# Side-chain swaps in an antibody Fv modelled against a BolA family regulator

A glutamine on a target helix sat at the centre of the site, where loops from both chains of the starting antibody converged. The target was a bacterial BolA family transcriptional regulator. All structures and outcomes below were computed from models of the interface, and none was measured.

Target sequence: MSLENKIIQQLQQFSPIHLRVDNESDMHAGPPNRETHFRVEMVAEAFQGLSRVGRHQLIYGLFGDDFQAGLHALSLHLYAPDEWQGHAPQSPQCAGNH

Starting Fv: VH: QVQLQQSGPGLVKPSGTLSLTCAVSGASIEPGVLWSWVRQSPGRGLEWIGGIFVDGVTEYSPSLKSRVTMSVDQPKNQFSLHLTSVTAADTAVYYCARAILALGYWGQGTLVTVSS VL: DIQLTQSPSSLSVSVGDRVTITCRASQAINNNIAWYQQKPGKAPKLLLYAAPNLQSGVPSRFSGSGSGTDFTLTISSLQPEDFATYYCQHYLDPKFFGGGTKVEIK

Modelled complex:
């Protein structure tokens, strides 16, 4: 199972209202087909009443082993349902030849 | 083996700034870890001060938020606590800690006394 | 704010006793409770979190349970090295520690 699919599968446990997982590894130097950089945009009831750190803890806690095994970055854009307006800021892109 | 080694002065004058540094060995400062500070005093017990992820996402205890900052120095593999405008009520043993969820690894503790 | 009240504040027990320590939250919370052991002059040591997740190297005589507002730490058969002060913590939002329970030799 790819890390992208693992991330998507693990995050389903929160029954997200909205979930988008983007592999951003190609925005960084390295071999093709890497799974090193991801962006997560997610809306879930579980985030209601949590601080930004609390939301990050819930999500990062699922992927501790993956950070040891080559995951370099997991950019999190996490919203409670009452905060969601249909989109979130995109991750900054690296300048490059893609 | 992950180890956390604290450094910083143990005596701070009233209205001064408490500054502590935690050096991490046996692991790199990495994504997904909440690098945390806790203090302990006889009157208030254990109190969570705040935490920081390597990307700069931070949270501070509401009671200390106006006086506290934290930072990560990734090249030195260290993270730091600054608490301004200290009073005798800030006298405590200060601990750094490493948390994915709970505080799994702790520094040795630094007694900081606020006294003229 | 979620407040955590530990009980008892202290207890006197013998080696081999079954020990139960309670942590009560002022509001219903998820299973985001951790338990720590602290000996005099030492940093706290994580025992377990979000029961039943034991920290590596922690003996199986330690266990946690609970839901809603009431959470417990159990030591099934107290050993000499288990005399210490025990703290609960809500480690999500808001982050609070309980007041501690001192476990003393009878």
């Amino acid at each position: 199972m790819s890390l992208e699919n693992k991330i998507i599968q693990q995050l389903q446990q929160f029954s997200p209202i909205h979930l988008r997982v983007d592999n951003e590894s190609d925005m960084h130097a390295g071999p093709p087909n890497r799974e090193t950089h991801f962006r997560v945009e997610m809306v879930a009831e579980a985030f209601q009443g949590l601080s930004r750190v609390g939301r990050h803890q819930l999500i990062y806690g699922l992927f501790g082993d993956d950070f040891q095994a080559g995951l370099h970055a997991l950019s999190l854009h996490l919203y409670a349902p009452d905060e969601w307006q249909g989109h979130a800021p995109q991750s900054p892109q690296c300048a490059g030849n893609h | 083996q992950v180890q956390l080694q604290q450094s910083g002065p143990g005596l701070v004058k009233p209205s001064g700034t408490l500054s502590l540094t935690c050096a991490v060995s046996g692991a790199s400062i990495e994504p997904g870890v909440l690098w945390s500070w806790v203090r302990q005093s006889p009157g208030r017990g254990l109190e969570w001060i705040g935490g920081i992820f390597v990307d700069g996402v931070t949270e501070y205890s509401p009671s200390l938020k106006s006086r506290v900052t934290m930072s990560v120095d990734q090249p030195k593999n260290q993270f730091s606590l600054h608490l301004t405008s200290v009073t005798a009520a800030d006298t405590a043993v200060y601990y750094c800690a490493r948390a994915i969820l709970a505080l799994g690894y702790w520094g040795q503790g630094t007694l900081v006394t606020v006294s003229s | 704010d979620i407040q955590l009240t530990q009980s008892p504040s202290s207890l006197s027990v013998s080696v081999g006793d079954r020990v139960t320590i309670t942590c009560r939250a002022s509001q219903a919370i998820n299973n985001n409770i951790a338990w720590y052991q602290q000996k005099p002059g030492k940093a706290p040591k994580l025992l377990l979190y979000a029961a039943p997740n034991l920290q590596s190297g922690v003996p199986s005589r330690f266990s946690g349970s609970g839901s809603g507002t009431d959470f417990t730490l159990t030591i099934s058969s107290l050993q000499p090295e288990d005399f210490a002060t025990y703290y609960c913590q809500h480690y999500l939002d808001p982050k609070f520690f309980g007041g501690g329970t001192k476990v003393e030799i009878k």

Numbering is sequential along each chain. Antibody residues are marked VH or VL, and unmarked residues belong to the target.

## 1. VH Glu59Leu and VL Asp93Gly

VH Glu59, in CDR-H2, hydrogen-bonded to Ser51 and lay against Val53. VL Asp93, in CDR-L3, rested on Leu50 and Ser51 and bonded to the serine's side chain and backbone. Predicted affinity was far lower than for the starting design, which remained the running best. No reliable binding geometry emerged. Removing both carboxylates probably left Ser51 without partners, though the swaps could not be separated.

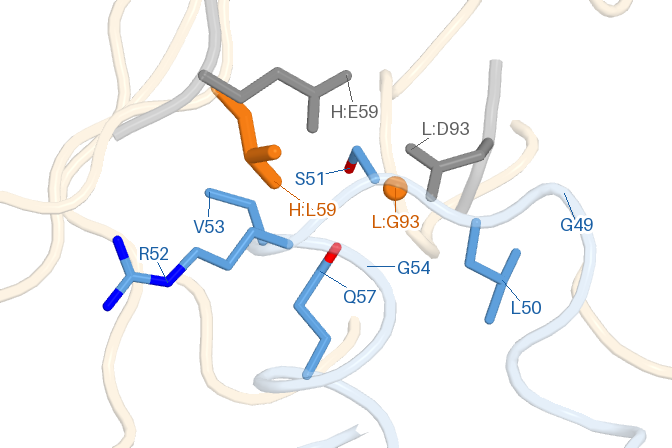
VH Glu59Leu and VL Asp93Gly laid onto the earlier pose near Leu50, Ser51 and Val53, with old side chains gray, new ones orange and target residues blue. Only one of the repeated predictions is pictured each time, with dashes for its possible hydrogen bonds; the text counts only contacts that most of the models share.

## 2. VH Val57Asn

VH Val57, in CDR-H2, touched Arg52, Val53 and His56. Modelled binding was essentially unchanged, and valine stayed. The asparagine kept Arg52, gave up Val53 and hydrogen-bonded to His56, apparently an even trade of nonpolar for polar contact.

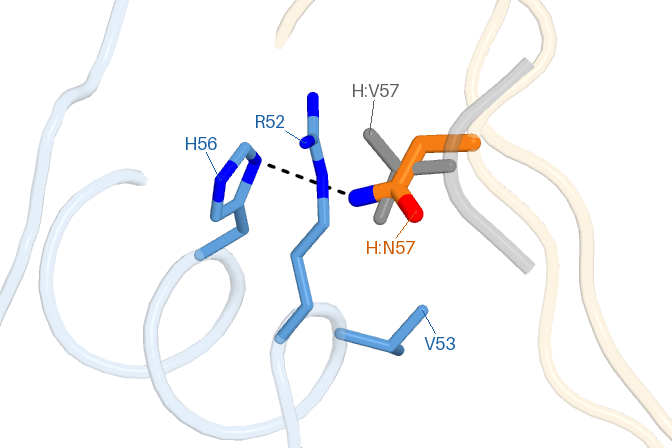
VH Val57Asn beside Arg52, Val53 and His56.

## 3. VH Gly32Arg and VH Phe53Ile

VH Gly32, in CDR-H1, only grazed Tyr60 and Phe67, while VH Phe53, in CDR-H2, spanned Val53, His56, Gln57 and Tyr60. The variant's predicted hold was neither firmer nor looser, and it was set aside. The arginine lay against Tyr60 and Phe67, but the isoleucine reached only Val53 and His56, and neighbouring contacts with Gln57, Phe67 and Gln68 disappeared. Gains and losses may have cancelled.

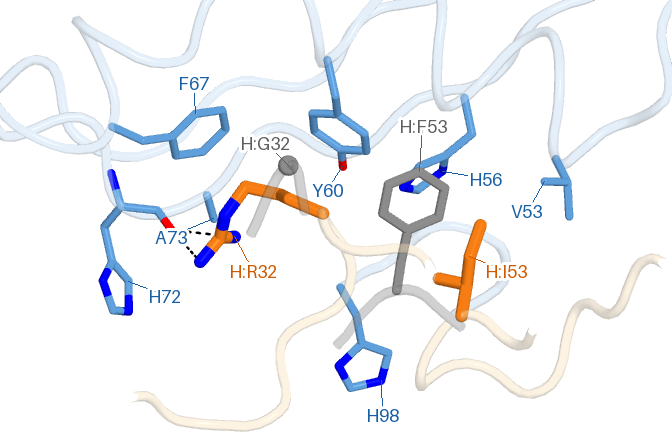
VH Gly32Arg and VH Phe53Ile with Val53, His56, Tyr60 and Phe67.

## 4. VH Leu34Ile

VH Leu34, in CDR-H1, sat against Val53 and Gln57. In silico, the swap looked like a downgrade, so leucine was retained. The model settled on no dependable pose, leaving no contacts to explain the result. Isoleucine branches closer to the backbone and may have fitted this position less well.

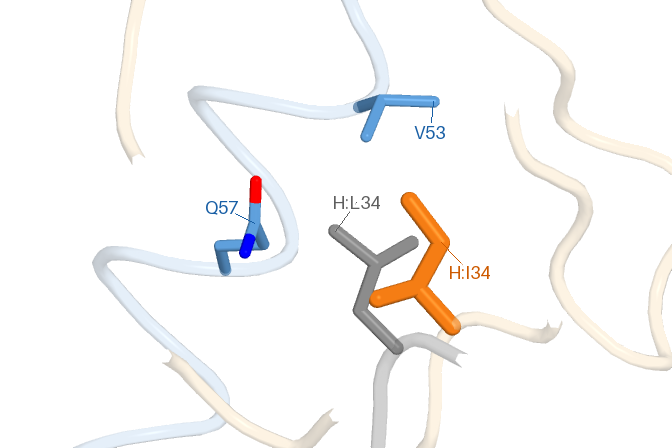
VH Leu34Ile near Val53 and Gln57.

## 5. VH Pro31Asp

VH Pro31, in CDR-H1, leaned on Phe67. Computed affinity seemed about the same, and the swap was not kept. The aspartate touched Phe67 and Ala73 and hydrogen-bonded to the Leu74 backbone. That gain was perhaps offset by losing the bond between VH Glu30 and Gln68 and the contact between VL Leu92 and Leu58.

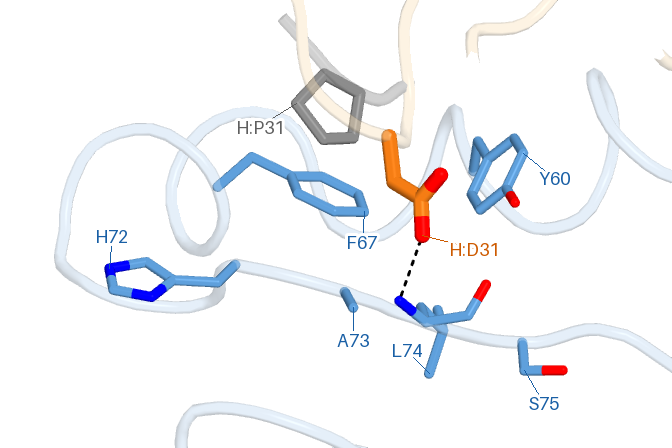
VH Pro31Asp near Phe67, Ala73 and Leu74.

## 6. VH Gly32His

Lacking a side chain, VH Gly32 made only glancing contact with Tyr60 and Phe67. Predicted binding improved greatly, and this variant became the running best. The histidine nestled against both aromatic rings, although VH Phe53 drew away from Gln57 and VL Asp93 sat less snugly on Ser51. The flat imidazole probably covered a surface that glycine had left bare.

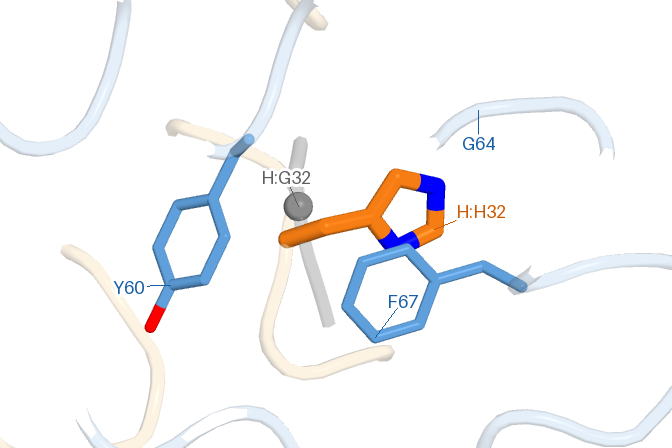
VH Gly32His with Tyr60, Gly64 and Phe67.

## 7. VH Phe53Gly

VH Phe53 now covered Val53, His56 and Tyr60. Against the running best, the modelled hold was much looser, and phenylalanine stayed. The glycine made no lasting target contact, and other VH contacts with Ser51, Gln57 and Phe67 vanished. The ring likely both buried the helix face and steadied the surrounding loops.

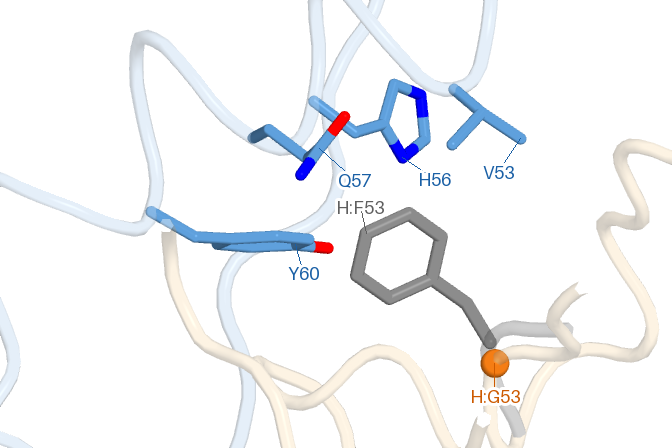
VH Phe53Gly facing Val53, His56, Gln57 and Tyr60.

## 8. VH Phe53Asp and VH Ile100Leu

VH Phe53 lay across Val53, His56 and Tyr60, whereas VH Ile100, in CDR-H3, merely brushed Gln57 and Gly61. The pair looked like a severe downgrade in silico and was discarded. No trustworthy pose was found. Burying a charge in place of the ring was a plausible cause, but the leucine may have contributed.

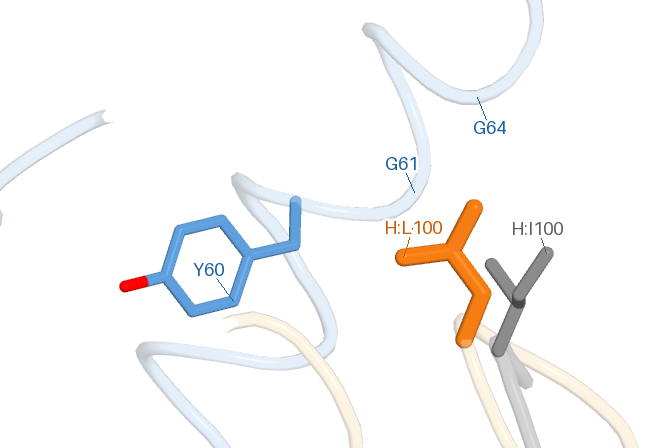
VH Ile100Leu near Tyr60, Gly61 and Gly64.

## 9. VH Leu34Ile and VL Asp93Trp

VH Leu34 touched Val53 and Gln57, and VL Asp93 lay on Leu50 while hydrogen-bonding to Ser51. Predicted affinity fell far below that of the running best, and neither swap was kept. The isoleucine preserved leucine's contacts, while the tryptophan covered Leu50 and Ser51 without hydrogen bonding. The VL Tyr91 backbone lost its bond to Gln57, and that of VH Ile100 gained one. Leaving Ser51 without its carboxylate probably hurt, although the isoleucine had also been unfavorable alone.

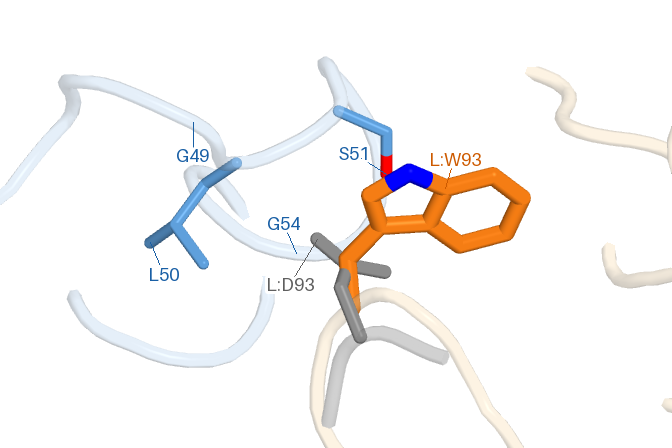
VL Asp93Trp beside Gly49, Leu50, Ser51 and Gly54.

## 10. VH Leu101Ser and VL Tyr91Trp

VH Leu101, in CDR-H3, rested on Gln57 and Gly61, and VL Tyr91, in CDR-L3, bonded to Gln57 through its backbone. Computed binding was greatly weakened, so the running best stood. The serine lost steady contact, the tryptophan only skimmed Gln57, and VL Leu92 left Leu50 and Gly54. New CDR-H2 contacts with His56 and Gln57 apparently could not make up for the loosening around the central glutamine.

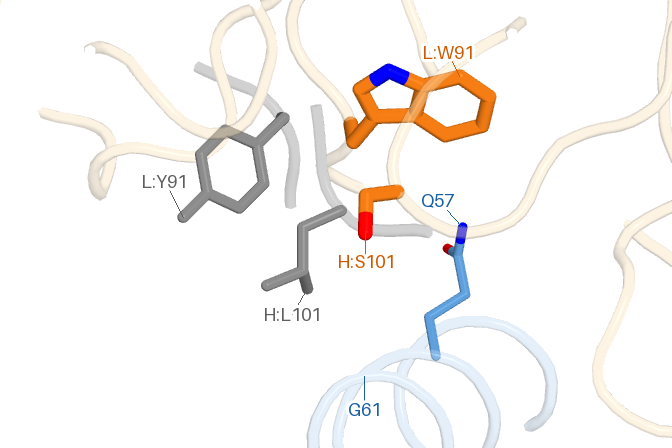
VH Leu101Ser and VL Tyr91Trp with Gln57 and Gly61.

## 11. VH His32Tyr and VL Leu92Thr

VH His32 sat on Tyr60 and Phe67, while VL Leu92, in CDR-L3, spread over Leu50, Gly54, Gln57 and Leu58. The expected hold was far looser, and both swaps were dropped. The tyrosine kept the aromatic contacts and added a hydrogen bond to Gln68. The threonine, however, scarcely reached Gln57, and VH Leu101 lifted off Gln57 and Gly61. Lost hydrophobic cover seemed the likelier cause, though neither swap was tested alone.

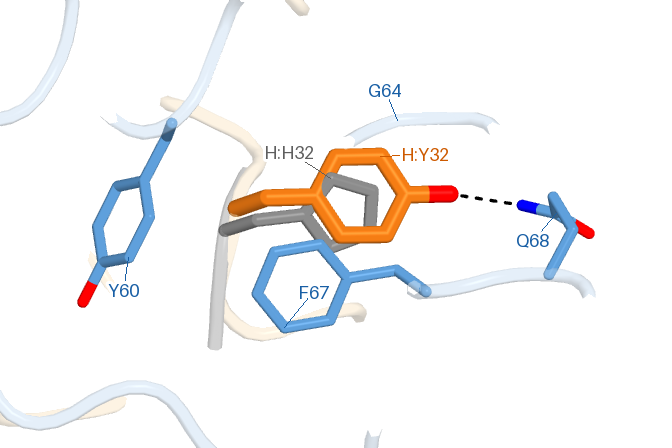
VH His32Tyr with Tyr60, Gly64, Phe67 and Gln68.

## 12. VH Val33Tyr

VH Val33, in CDR-H1, had no consistent contact with the target. In silico, the swap looked like an upgrade, and the variant became the running best. The tyrosine only brushed Gln68, while VH Ile100 moved onto Tyr60 and VH Pro31 left Phe67. Its own contact explained little, so the benefit may have come from repositioned loops.

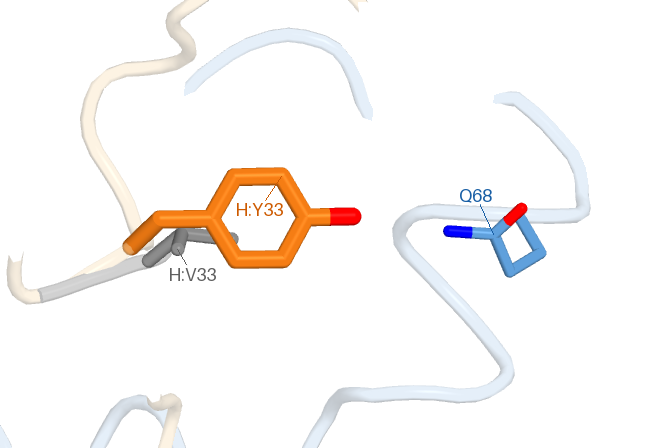
VH Val33Tyr near Gln68.

## 13. VH Pro31Tyr and VL Tyr91Phe

VH Pro31 now just skimmed Tyr60, and the VL Tyr91 backbone bonded to Gln57. Modelled affinity was far lower than for the running best, which was retained. The new tyrosine reached Tyr60, Phe67 and Ala73, but the phenylalanine lost the backbone bond, and CDR-H3 pulled away from Tyr60 and Gly61. Since phenylalanine offers the same backbone atoms, the broken bond suggested a shifted pose, which either swap could have caused.

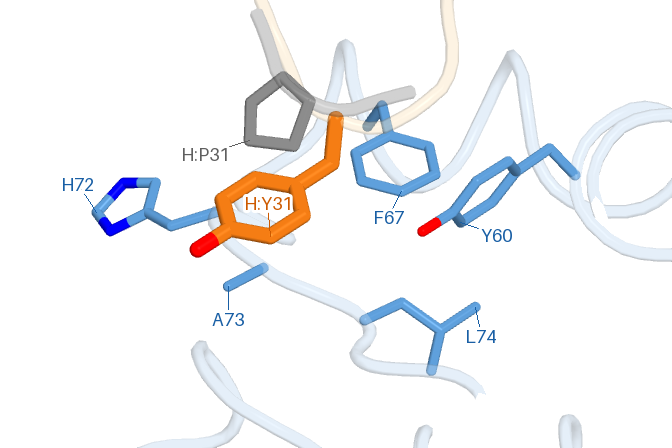
VH Pro31Tyr near Tyr60, Phe67 and Ala73.

## 14. VH His32Leu and VH Ile100Thr

VH His32 contacted Tyr60 and Phe67, and VH Ile100 contacted Tyr60. Predicted binding weakened, and the pair was not adopted. The leucine touched Tyr60, Gly64 and Phe67, but the threonine only grazed Gln57, and VH Leu101 lost Gly61. A small polar residue in CDR-H3 may have covered the helix poorly, or leucine may have suited the aromatic patch less than histidine did.

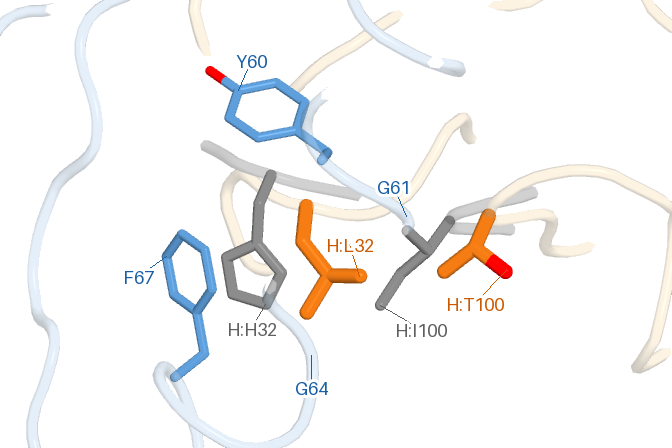
VH His32Leu and VH Ile100Thr with Tyr60, Gly61, Gly64 and Phe67.

## 15. VH Pro31Leu and VH Ile100Phe

VH Pro31 lightly touched Tyr60, on which VH Ile100 rested. The computed hold was firmer than that of the running best, and both swaps were carried forward. The leucine reached Ala73, and the phenylalanine stretched across Tyr60, Gly61, Gly64 and Phe67. VH Asp55 gained a hydrogen bond to His56, while VH Leu101 lost its backbone bond to Gln57. The glycines probably left room for a broad ring to lie close to the helix, although the gain belonged to the pair.

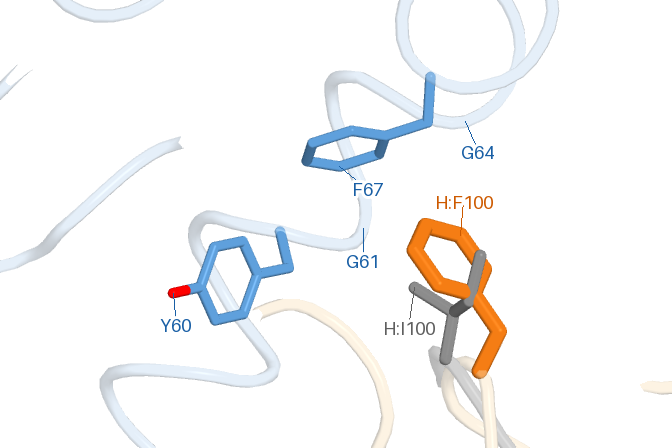
VH Ile100Phe with Tyr60, Gly61, Gly64 and Phe67.

## The final design and what the site favored

The best design overall carried VH Pro31Leu, Gly32His, Val33Tyr and Ile100Phe, with VL unchanged. It was predicted to bind far better than the start, through a confidently modelled interface.

Final Fv: VH: QVQLQQSGPGLVKPSGTLSLTCAVSGASIELHYLWSWVRQSPGRGLEWIGGIFVDGVTEYSPSLKSRVTMSVDQPKNQFSLHLTSVTAADTAVYYCARAFLALGYWGQGTLVTVSS VL: DIQLTQSPSSLSVSVGDRVTITCRASQAINNNIAWYQQKPGKAPKLLLYAAPNLQSGVPSRFSGSGSGTDFTLTISSLQPEDFATYYCQHYLDPKFFGGGTKVEIK

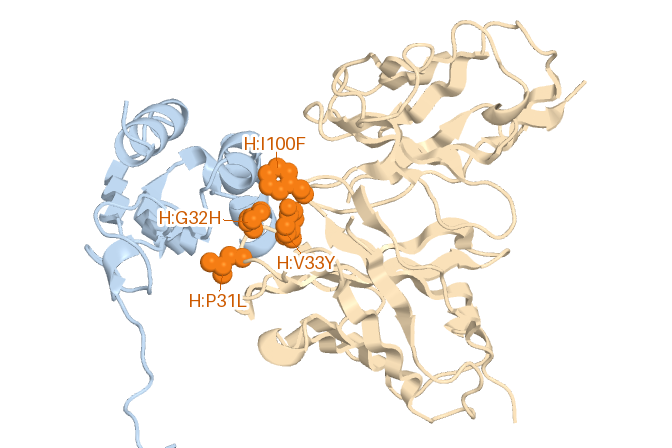
The final complex, with the target pale blue, the binder pale orange and side chains that differ from the start as orange spheres.

The predictions favored rings over the patch running from Tyr60 to Phe67: histidine at VH 32 most clearly, and phenylalanine at VH 100 when paired with leucine at VH 31. Tyrosine at VH 33 helped, perhaps indirectly. Val53, His56 and Tyr60 called for a bulky hydrophobe at VH 53, whereas VH 57 accepted valine or asparagine.

Around Gln57, the models favored keeping leucines at VH 34, VH 101 and VL 92, along with the hydrogen bonds from VL Lys95 and the VL Tyr91 backbone. Ser51 appeared best served by the carboxylate of VL Asp93.

The predictions argued against glycine at VH 53 and isoleucine at VH 34. From paired swaps only, they also disfavored charge at VH 53, small polar residues at VH 100, VH 101 or VL 92, and replacing VL Tyr91 or VL Asp93. Added contacts at the rim did not rescue variants that loosened the grip around Gln57.